# Side-chain swaps in a minibinder against a phage gp6-like connector protein

The target was the phage gp6-like head-tail connector protein from Bacillaceae.

Target sequence: MLTLQSFPELKDSLRIDGSEDDDVLILLLDAAKASLKVAGVPEDKITSDYLPLYKQAIILYLEMDYEYDEKKIPRLERAFNRILLQLKAGVSYE

Starting binder sequence: SREELVSMSEEENERYQVAQGFSAEAARQRVDIAASFVRRRGLSPEAGARQLASLVWNLARPLREAAALRQ

Predicted complex (target, then binder):
């Protein structure tokens, strides 16, 4: 189960040092997992082979709001949706 | 819409969260945390409003998407 502590790649990718923003990051992490679950990709169906892709989807989801750059949002959304399709195929296979 | 949220006060953002399905307590918590984060960023008032709206929109995204599936 991914938490802010067990998922250090998230802060690394967002260039975050320290814990000042942990409150908003926890909420966004929960929202990202819930959005993936609604789309058919619950965390408990992610195998070790798909874990890197699941992590990447979460990073993209948070990048849209945490770093917030309106020019990047369409590209980030497309990348997220492409990864979401791959994850959906992966969990359906199992 | 996200653009509509840009012009909303924190109370209006809270009501948006409730309309999407959060409890009043969860909605208040989310808006308070998002607003505090945006204030820490030190943005212009206009840029801060846009980021707050984006946060409020995406924090409610799972509930909004779940409702769309029930159509």
């Amino acid at each position: 189960m991914l938490t802010l502590q067990s998922f250090p790649e998230l802060k690394d990718s967002l260039r975050i040092d320290g814990s000042e923003d942990d409150d908003v990051l926890i909420l966004l992490l929960d929202a990202a997992k819930a959005s993936l679950k609604v789309a058919g990709v619950p965390e408990d169906k992610i195998t070790s082979d798909y874990l890197p892709l699941y992590k990447q989807a979460i990073i993209l989801y948070l990048e849209m709001d945490y770093e917030y750059d309106e020019k990047k949002i369409p590209r980030l959304e497309r990348a997220f949706n492409r990864i979401l399709l791959q994850l959906k195929a992966g969990v359906s296979y199992e | 819409s996200r653009e509509e949220l840009v012009s909303m006060s924190e109370e209006e953002n809270e009501r948006y969260q409730v309309a999407q399905g959060f409890s009043a307590e969860a909605a208040r918590q989310r808006v308070d945390i998002a607003a505090s984060f945006v204030r820490r960023r030190g943005l212009s008032p206009e840029a801060g409003a846009r980021q707050l709206a984006s946060l409020v929109w995406n924090l409610a995204r799972p509930l909004r998407e779940a409702a769309a599936l029930r159509q």

All structures and binding effects described here were computed, and none were measured.

1. The swap A67R replaced an alanine in binder helix 4 that had no steady contact with the target. Carrying A67R, the binder was predicted to bind better than the starting sequence, and it became the working design. The arginine found no steady partner either, so the contacts did not explain the gain.

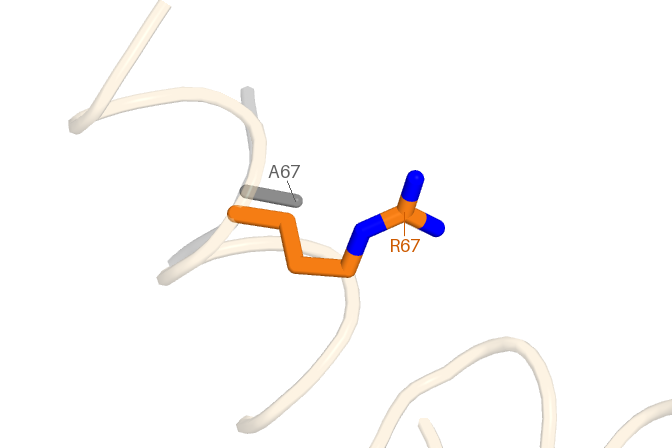
A67R, with the old side chain gray and the new one orange; target residues, blue in the close-ups, are too distant to be drawn here. Dashes in these pictures mark polar contacts in a single prediction; the discussion ignores those that don't recur across predictions.

2. Q51Y replaced a helix 4 glutamine that hydrogen-bonded to the backbone of target D65 and Y66 and rested against target Y68. When it came to this swap, predicted binding got far worse, and the working design was kept. The tyrosine only grazed target V24 and D65, and despite some new contacts elsewhere, binder R41 and S54 lost their hydrogen bonds to target Y66 and D65, respectively. In this sequence, the ring apparently failed to take over the glutamine's hold on the target backbone.

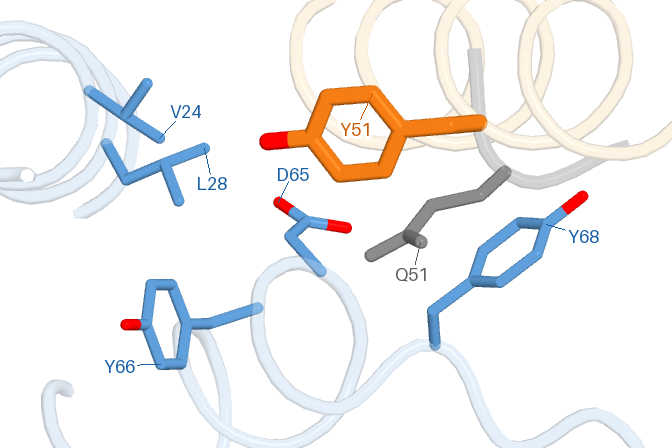
Q51Y with target V24, L28, D65, Y66 and Y68.

3. R2A+L59K+P62I+E65D changed binder R2 in helix 1, which brushed target E77, and three helix 4 residues: L59 lay against target L27 and L28, P62 against target A31, A34 and S35, and E65 hydrogen-bonded to target S35. These swaps gave a far poorer predicted binder than the working design and were dropped. The binder shifted, with K59 leaving the target leucines for A31, Y61 and a salt bridge to target D65. Binder I62 lost target A31, binder D65 lost the bond to target S35, and binder A2 had no steady contact. Putting a charge where a leucine had covered a hydrophobic patch was a plausible cost, although no swap was isolated.

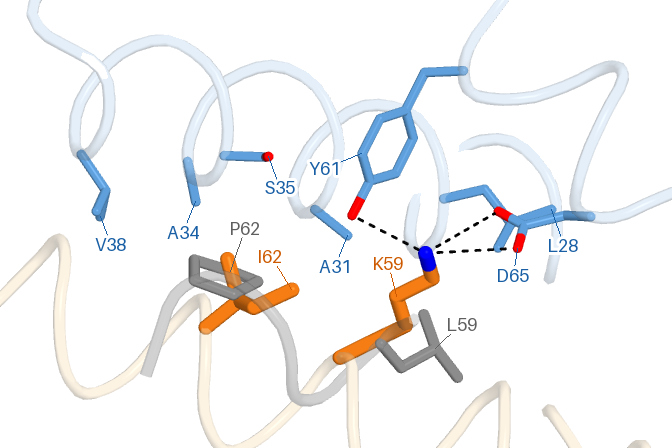
P62I and L59K with target L28, A31, A34, S35, V38, Y61 and D65.

4. I33Y replaced a helix 3 isoleucine nestled against target D23, V24 and L27. For binding to the target, I33Y was predicted to be highly detrimental, and it was discarded. No reliable bound arrangement emerged, so there were no new contacts to read. The site probably had too little room for an aromatic ring.

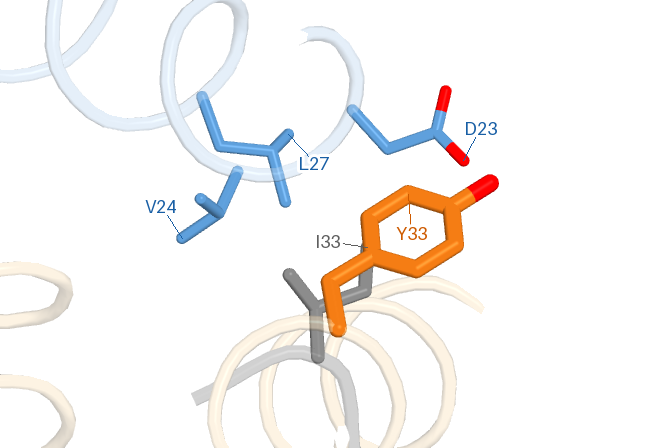
I33Y with target D23, V24 and L27.

5. S1G removed the side chain of the binder's first residue, a loop serine with no lasting target contact. In the presence of S1G, modelled binding appeared essentially unaffected, and the working design stayed as it was. The glycine also stayed clear of the target, consistent with a tolerant terminus. A new hydrogen bond from binder R41 to the backbone of target E67 brought no evident benefit.

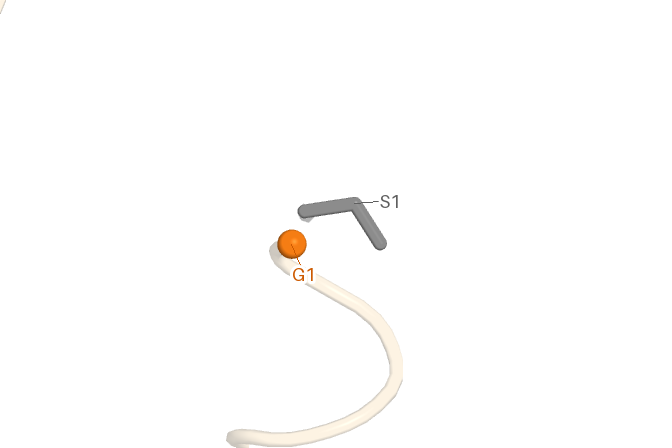
S1G, with no target residue near enough to be drawn.

6. Q51I replaced the binder glutamine that bonded to the backbone of target D65 and Y66 and touched target Y68. Carrying Q51I, the binder was greatly impaired in predicted binding relative to the working design, which was retained. The isoleucine made no steady contact. Some contacts formed elsewhere, but binder R41 lost its bond to the target Y66 backbone and binder R50 its salt bridge to target E70. A side chain unable to hydrogen-bond seemed a poor match for this stretch of backbone.

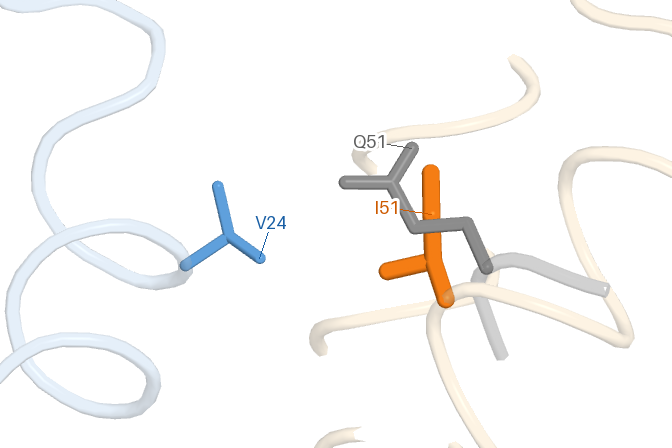
Q51I with target V24, the old binder laid onto the new pose.

7. S1G+R2M+Q17L+Q51Y combined four swaps. Binder S1 and helix 2 residue Q17 had no steady contacts, R2 skimmed target E77, and Q51 held target Y68 and the backbone of target D65 and Y66. With this combination, predicted binding got better, and the variant became the working design. This time binder Y51 hydrogen-bonded to the target Y66 backbone and lay against target Y68, which binder M2 also brushed; G1 and L17 made no steady contact. Binder R61 gained a hydrogen bond to target Y61 and a salt bridge to target D65, and binder L69 met target V38, though hydrogen bonds from binder R41, S54 and N58 were lost. The contrast with variant 2 suggested that the accompanying swaps let the tyrosine settle differently, but no single swap could be credited.

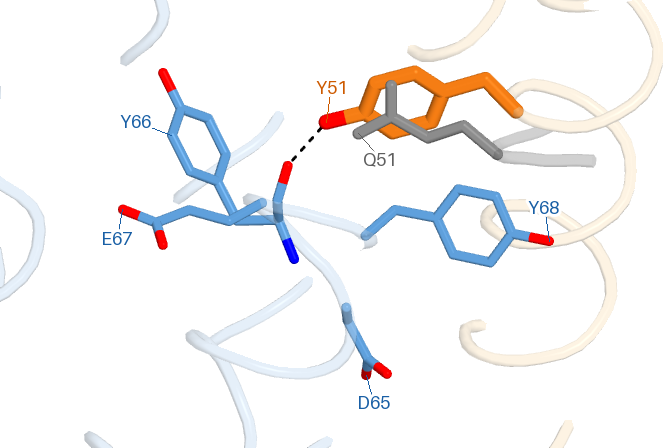
Q51Y with target D65, Y66, E67 and Y68.

8. R41Y+R50N+L59W+R61W altered helices 3 and 4. Binder R41 had grazed target Y66, R50 had paired with target E70, L59 had covered target L27 and L28, and R61 had engaged target Y61 and D65. With these swaps, the binder was expected to be far poorer than the working design, and they were rejected. The variant could not be placed on the target with confidence. Removing salt bridges while adding bulky rings may have been too disruptive, but the effects could not be separated.

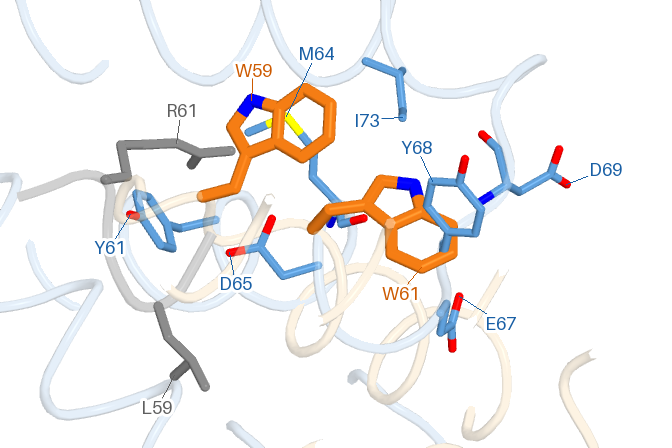
R61W and L59W with target Y61, M64, D65, E67, Y68, D69 and I73, the variant laid onto the earlier design's pose.

9. E14Q removed the charge of a helix 2 glutamate that had no stable partner on the target. For predicted binding, E14Q was about neutral, and it was not carried forward. The glutamine had no partner either, suggesting that this charge mattered little to the interface.

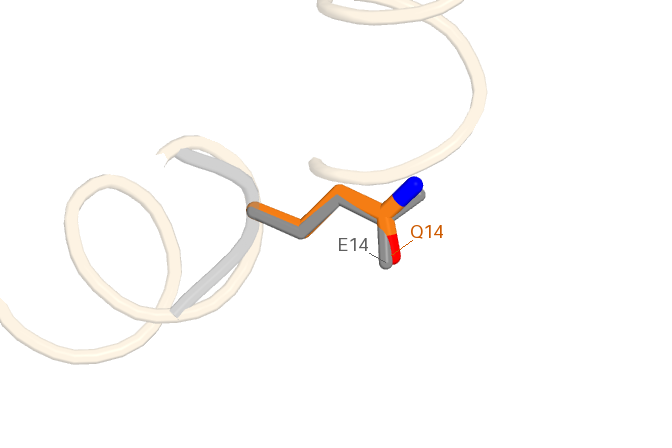
E14Q, with no target residue near enough to be drawn.

10. P62V replaced the helix 4 proline seated on target A31, A34 and S35. In the presence of P62V, computed binding appeared sharply diminished, so the proline stayed. The valine reached target A34, S35 and V38 but missed A31, and binder L59 came off target L28. Isoleucine had also missed A31 in variant 3, hinting that the compact proline ring fitted these small target residues better than a branched side chain did.

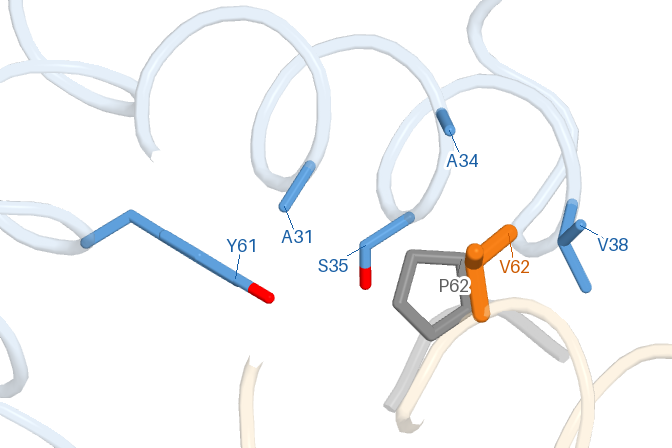
P62V with target A31, A34, S35, V38 and Y61.

11. Y51F removed only the hydroxyl from the binder tyrosine that bonded to the target Y66 backbone and leaned on target Y68. Carrying Y51F, the binder was severely impaired in predicted binding, and the working design kept its tyrosine. The phenylalanine lay against target V24 instead. Binder R50 lost its salt bridge to target E70, S54 its packing against target Y68, and N58 its hydrogen bond to target D65. The hydroxyl probably anchored the ring, and with it this part of helix 4.

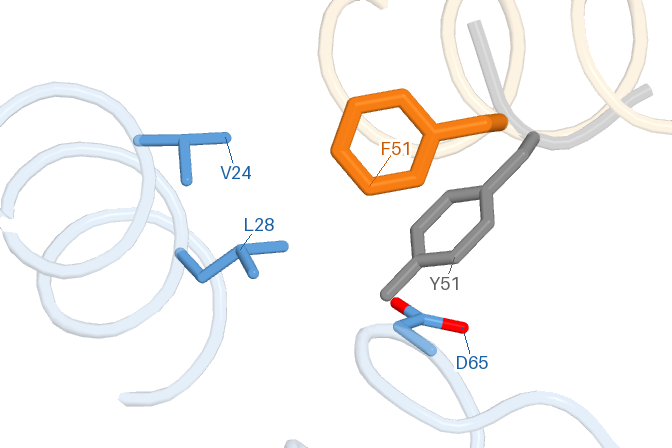
Y51F with target V24, L28 and D65, the old binder laid onto the new pose.

12. F37L+L59F+R61A+E65Q changed binder F37 in helix 3, which touched target D21, V24 and Y66, along with L59 (on target L27 and L28), R61 (on target Y61 and D65) and E65 (bonded to target S35). When it came to this set, predicted binding stayed about where it was, and the working design was unchanged. Binder F59 still covered both leucines, and Q65 kept the hydrogen bond. Binder L37 retained only target V24, and A61 scarcely reached target Y61. Those losses may have been offset as binder M2 settled against target Y68 and binder R41 hydrogen-bonded to target Y66.

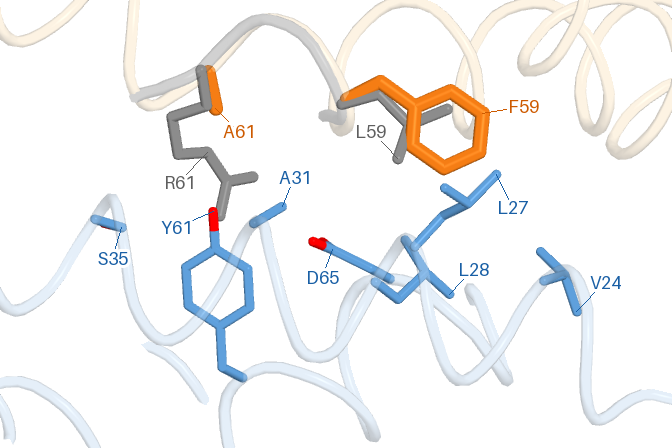
L59F and R61A with target V24, L27, L28, A31, S35, Y61 and D65.

13. R61V replaced the helix 4 arginine that lay against and hydrogen-bonded to target Y61 and formed a salt bridge with target D65. R61V gave a far poorer predicted binder than the working design and was set aside. The valine only brushed target S35. Binder R41 and Y51 gained bonds to the target backbone, but binder L59 lost target L28, and P62 lost target A31 and S35. Since alanine had been tolerated here within variant 12, the missing arginine might not have been the whole cause. Valine branches close to the backbone and may have disturbed how the helix sat.

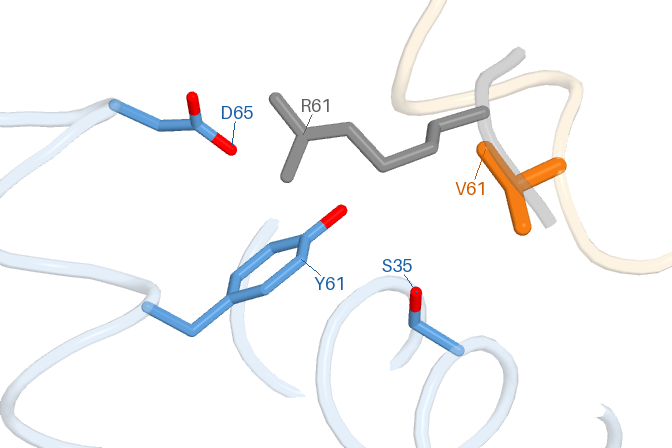
R61V with target S35, Y61 and D65.

14. I33N+R41M+E65F+A66Y replaced binder I33 (on target D23, V24 and L27), R41 (lightly touching target Y66), E65 (bonded to target S35) and A66 (on target V38). For binding to the target, the combination was computed to be strongly detrimental, and it was dropped. No trustworthy pose was found. A polar residue at binder position 33 or crowding by the new rings could have contributed, but the cause remained unresolved.

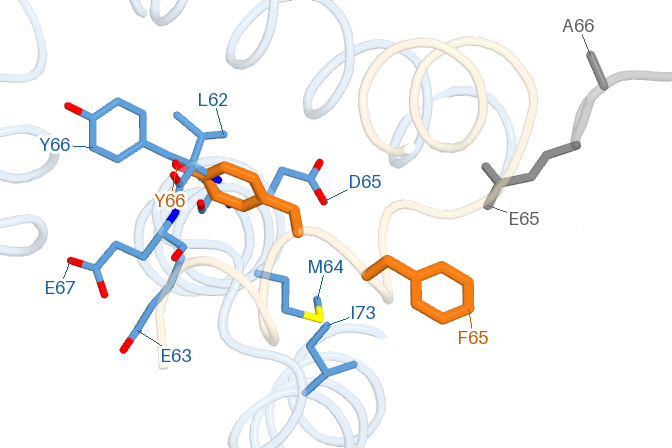
Binder swaps A66Y and E65F with target L62, E63, M64, D65, Y66, E67 and I73, the variant laid onto the earlier design's pose.

15. I33F exchanged the binder isoleucine on target D23, V24 and L27 for phenylalanine. In its presence, predicted binding appeared greatly diminished, and the isoleucine was retained. As with tyrosine in variant 4, no dependable complex emerged. Because phenylalanine lacks the hydroxyl, the size or shape of the ring was the likelier problem in both.

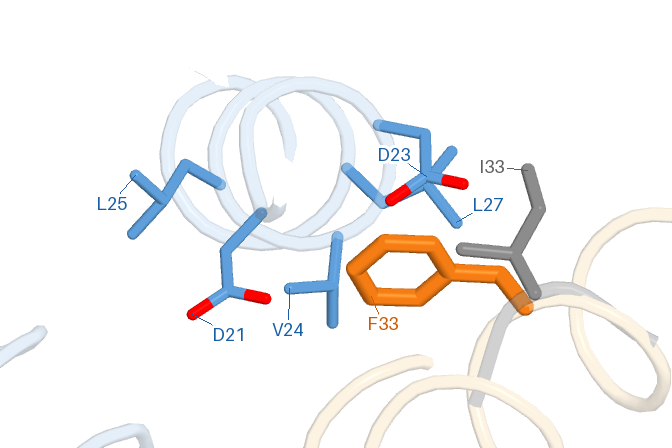
I33F with target D21, D23, V24, L25 and L27, the variant laid onto the earlier design's pose.

16. F37Y added a hydroxyl to the helix 3 ring resting on target D21, V24 and Y66. Carrying F37Y, the binder was improved in predicted binding over the working design and took its place. The tyrosine kept that packing and added a hydrogen bond to the target Y66 backbone. Elsewhere, binder R61 moved its hydrogen bond from target Y61 to S35, which binder P62 no longer touched. The gain probably came from adding a polar anchor while preserving the ring's fit.

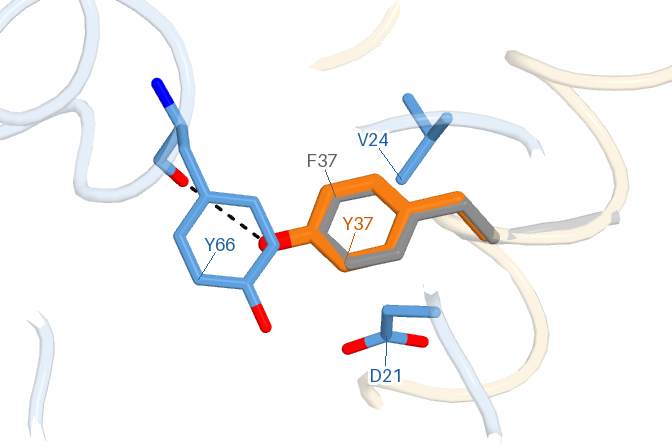
F37Y with target D21, V24 and Y66.

The best design overall was variant 16, which carried S1G+R2M+Q17L+F37Y+Q51Y+A67R and was predicted to bind far better than the starting binder, with a confidently modelled interface.

Final binder sequence: GMEELVSMSEEENERYLVAQGFSAEAARQRVDIAASYVRRRGLSPEAGARYLASLVWNLARPLREARALRQ

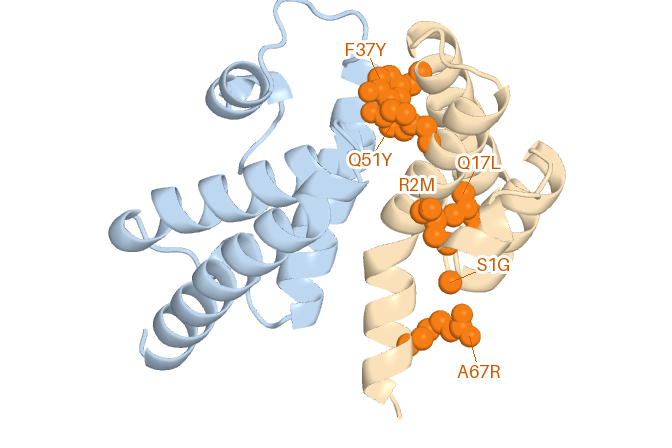
The whole final complex, with the target pale blue, the binder pale orange and the side chains that differ from the start shown as orange spheres.

The predictions favored a binder whose helices 3 and 4 laid closely fitting nonpolar side chains along the target surface from V24 to V38. On the binder, this meant isoleucine at 33, leucine at 59 (phenylalanine was tolerated in one combination) and proline at 62, supported by L55, A66 and L69. They also favored tyrosines at binder positions 37 and 51, each combining ring packing with a hydrogen bond to the target Y66 backbone, although Y51 was favored only alongside other swaps.

Polar contacts surrounded this modelled core. Binder R40 paired with target E20, D21 and D23, binder R50 with target E70, and binder N58 and R61 with target D65, while glutamate or glutamine at binder position 65 bonded to target S35. Of these positions, only 61 was changed on its own. The predictions argued against aromatic rings at binder position 33, valine at 61 or 62, side chains unable to hydrogen-bond at 51 and, less certainly, a charge at 59 or several bulky additions at once.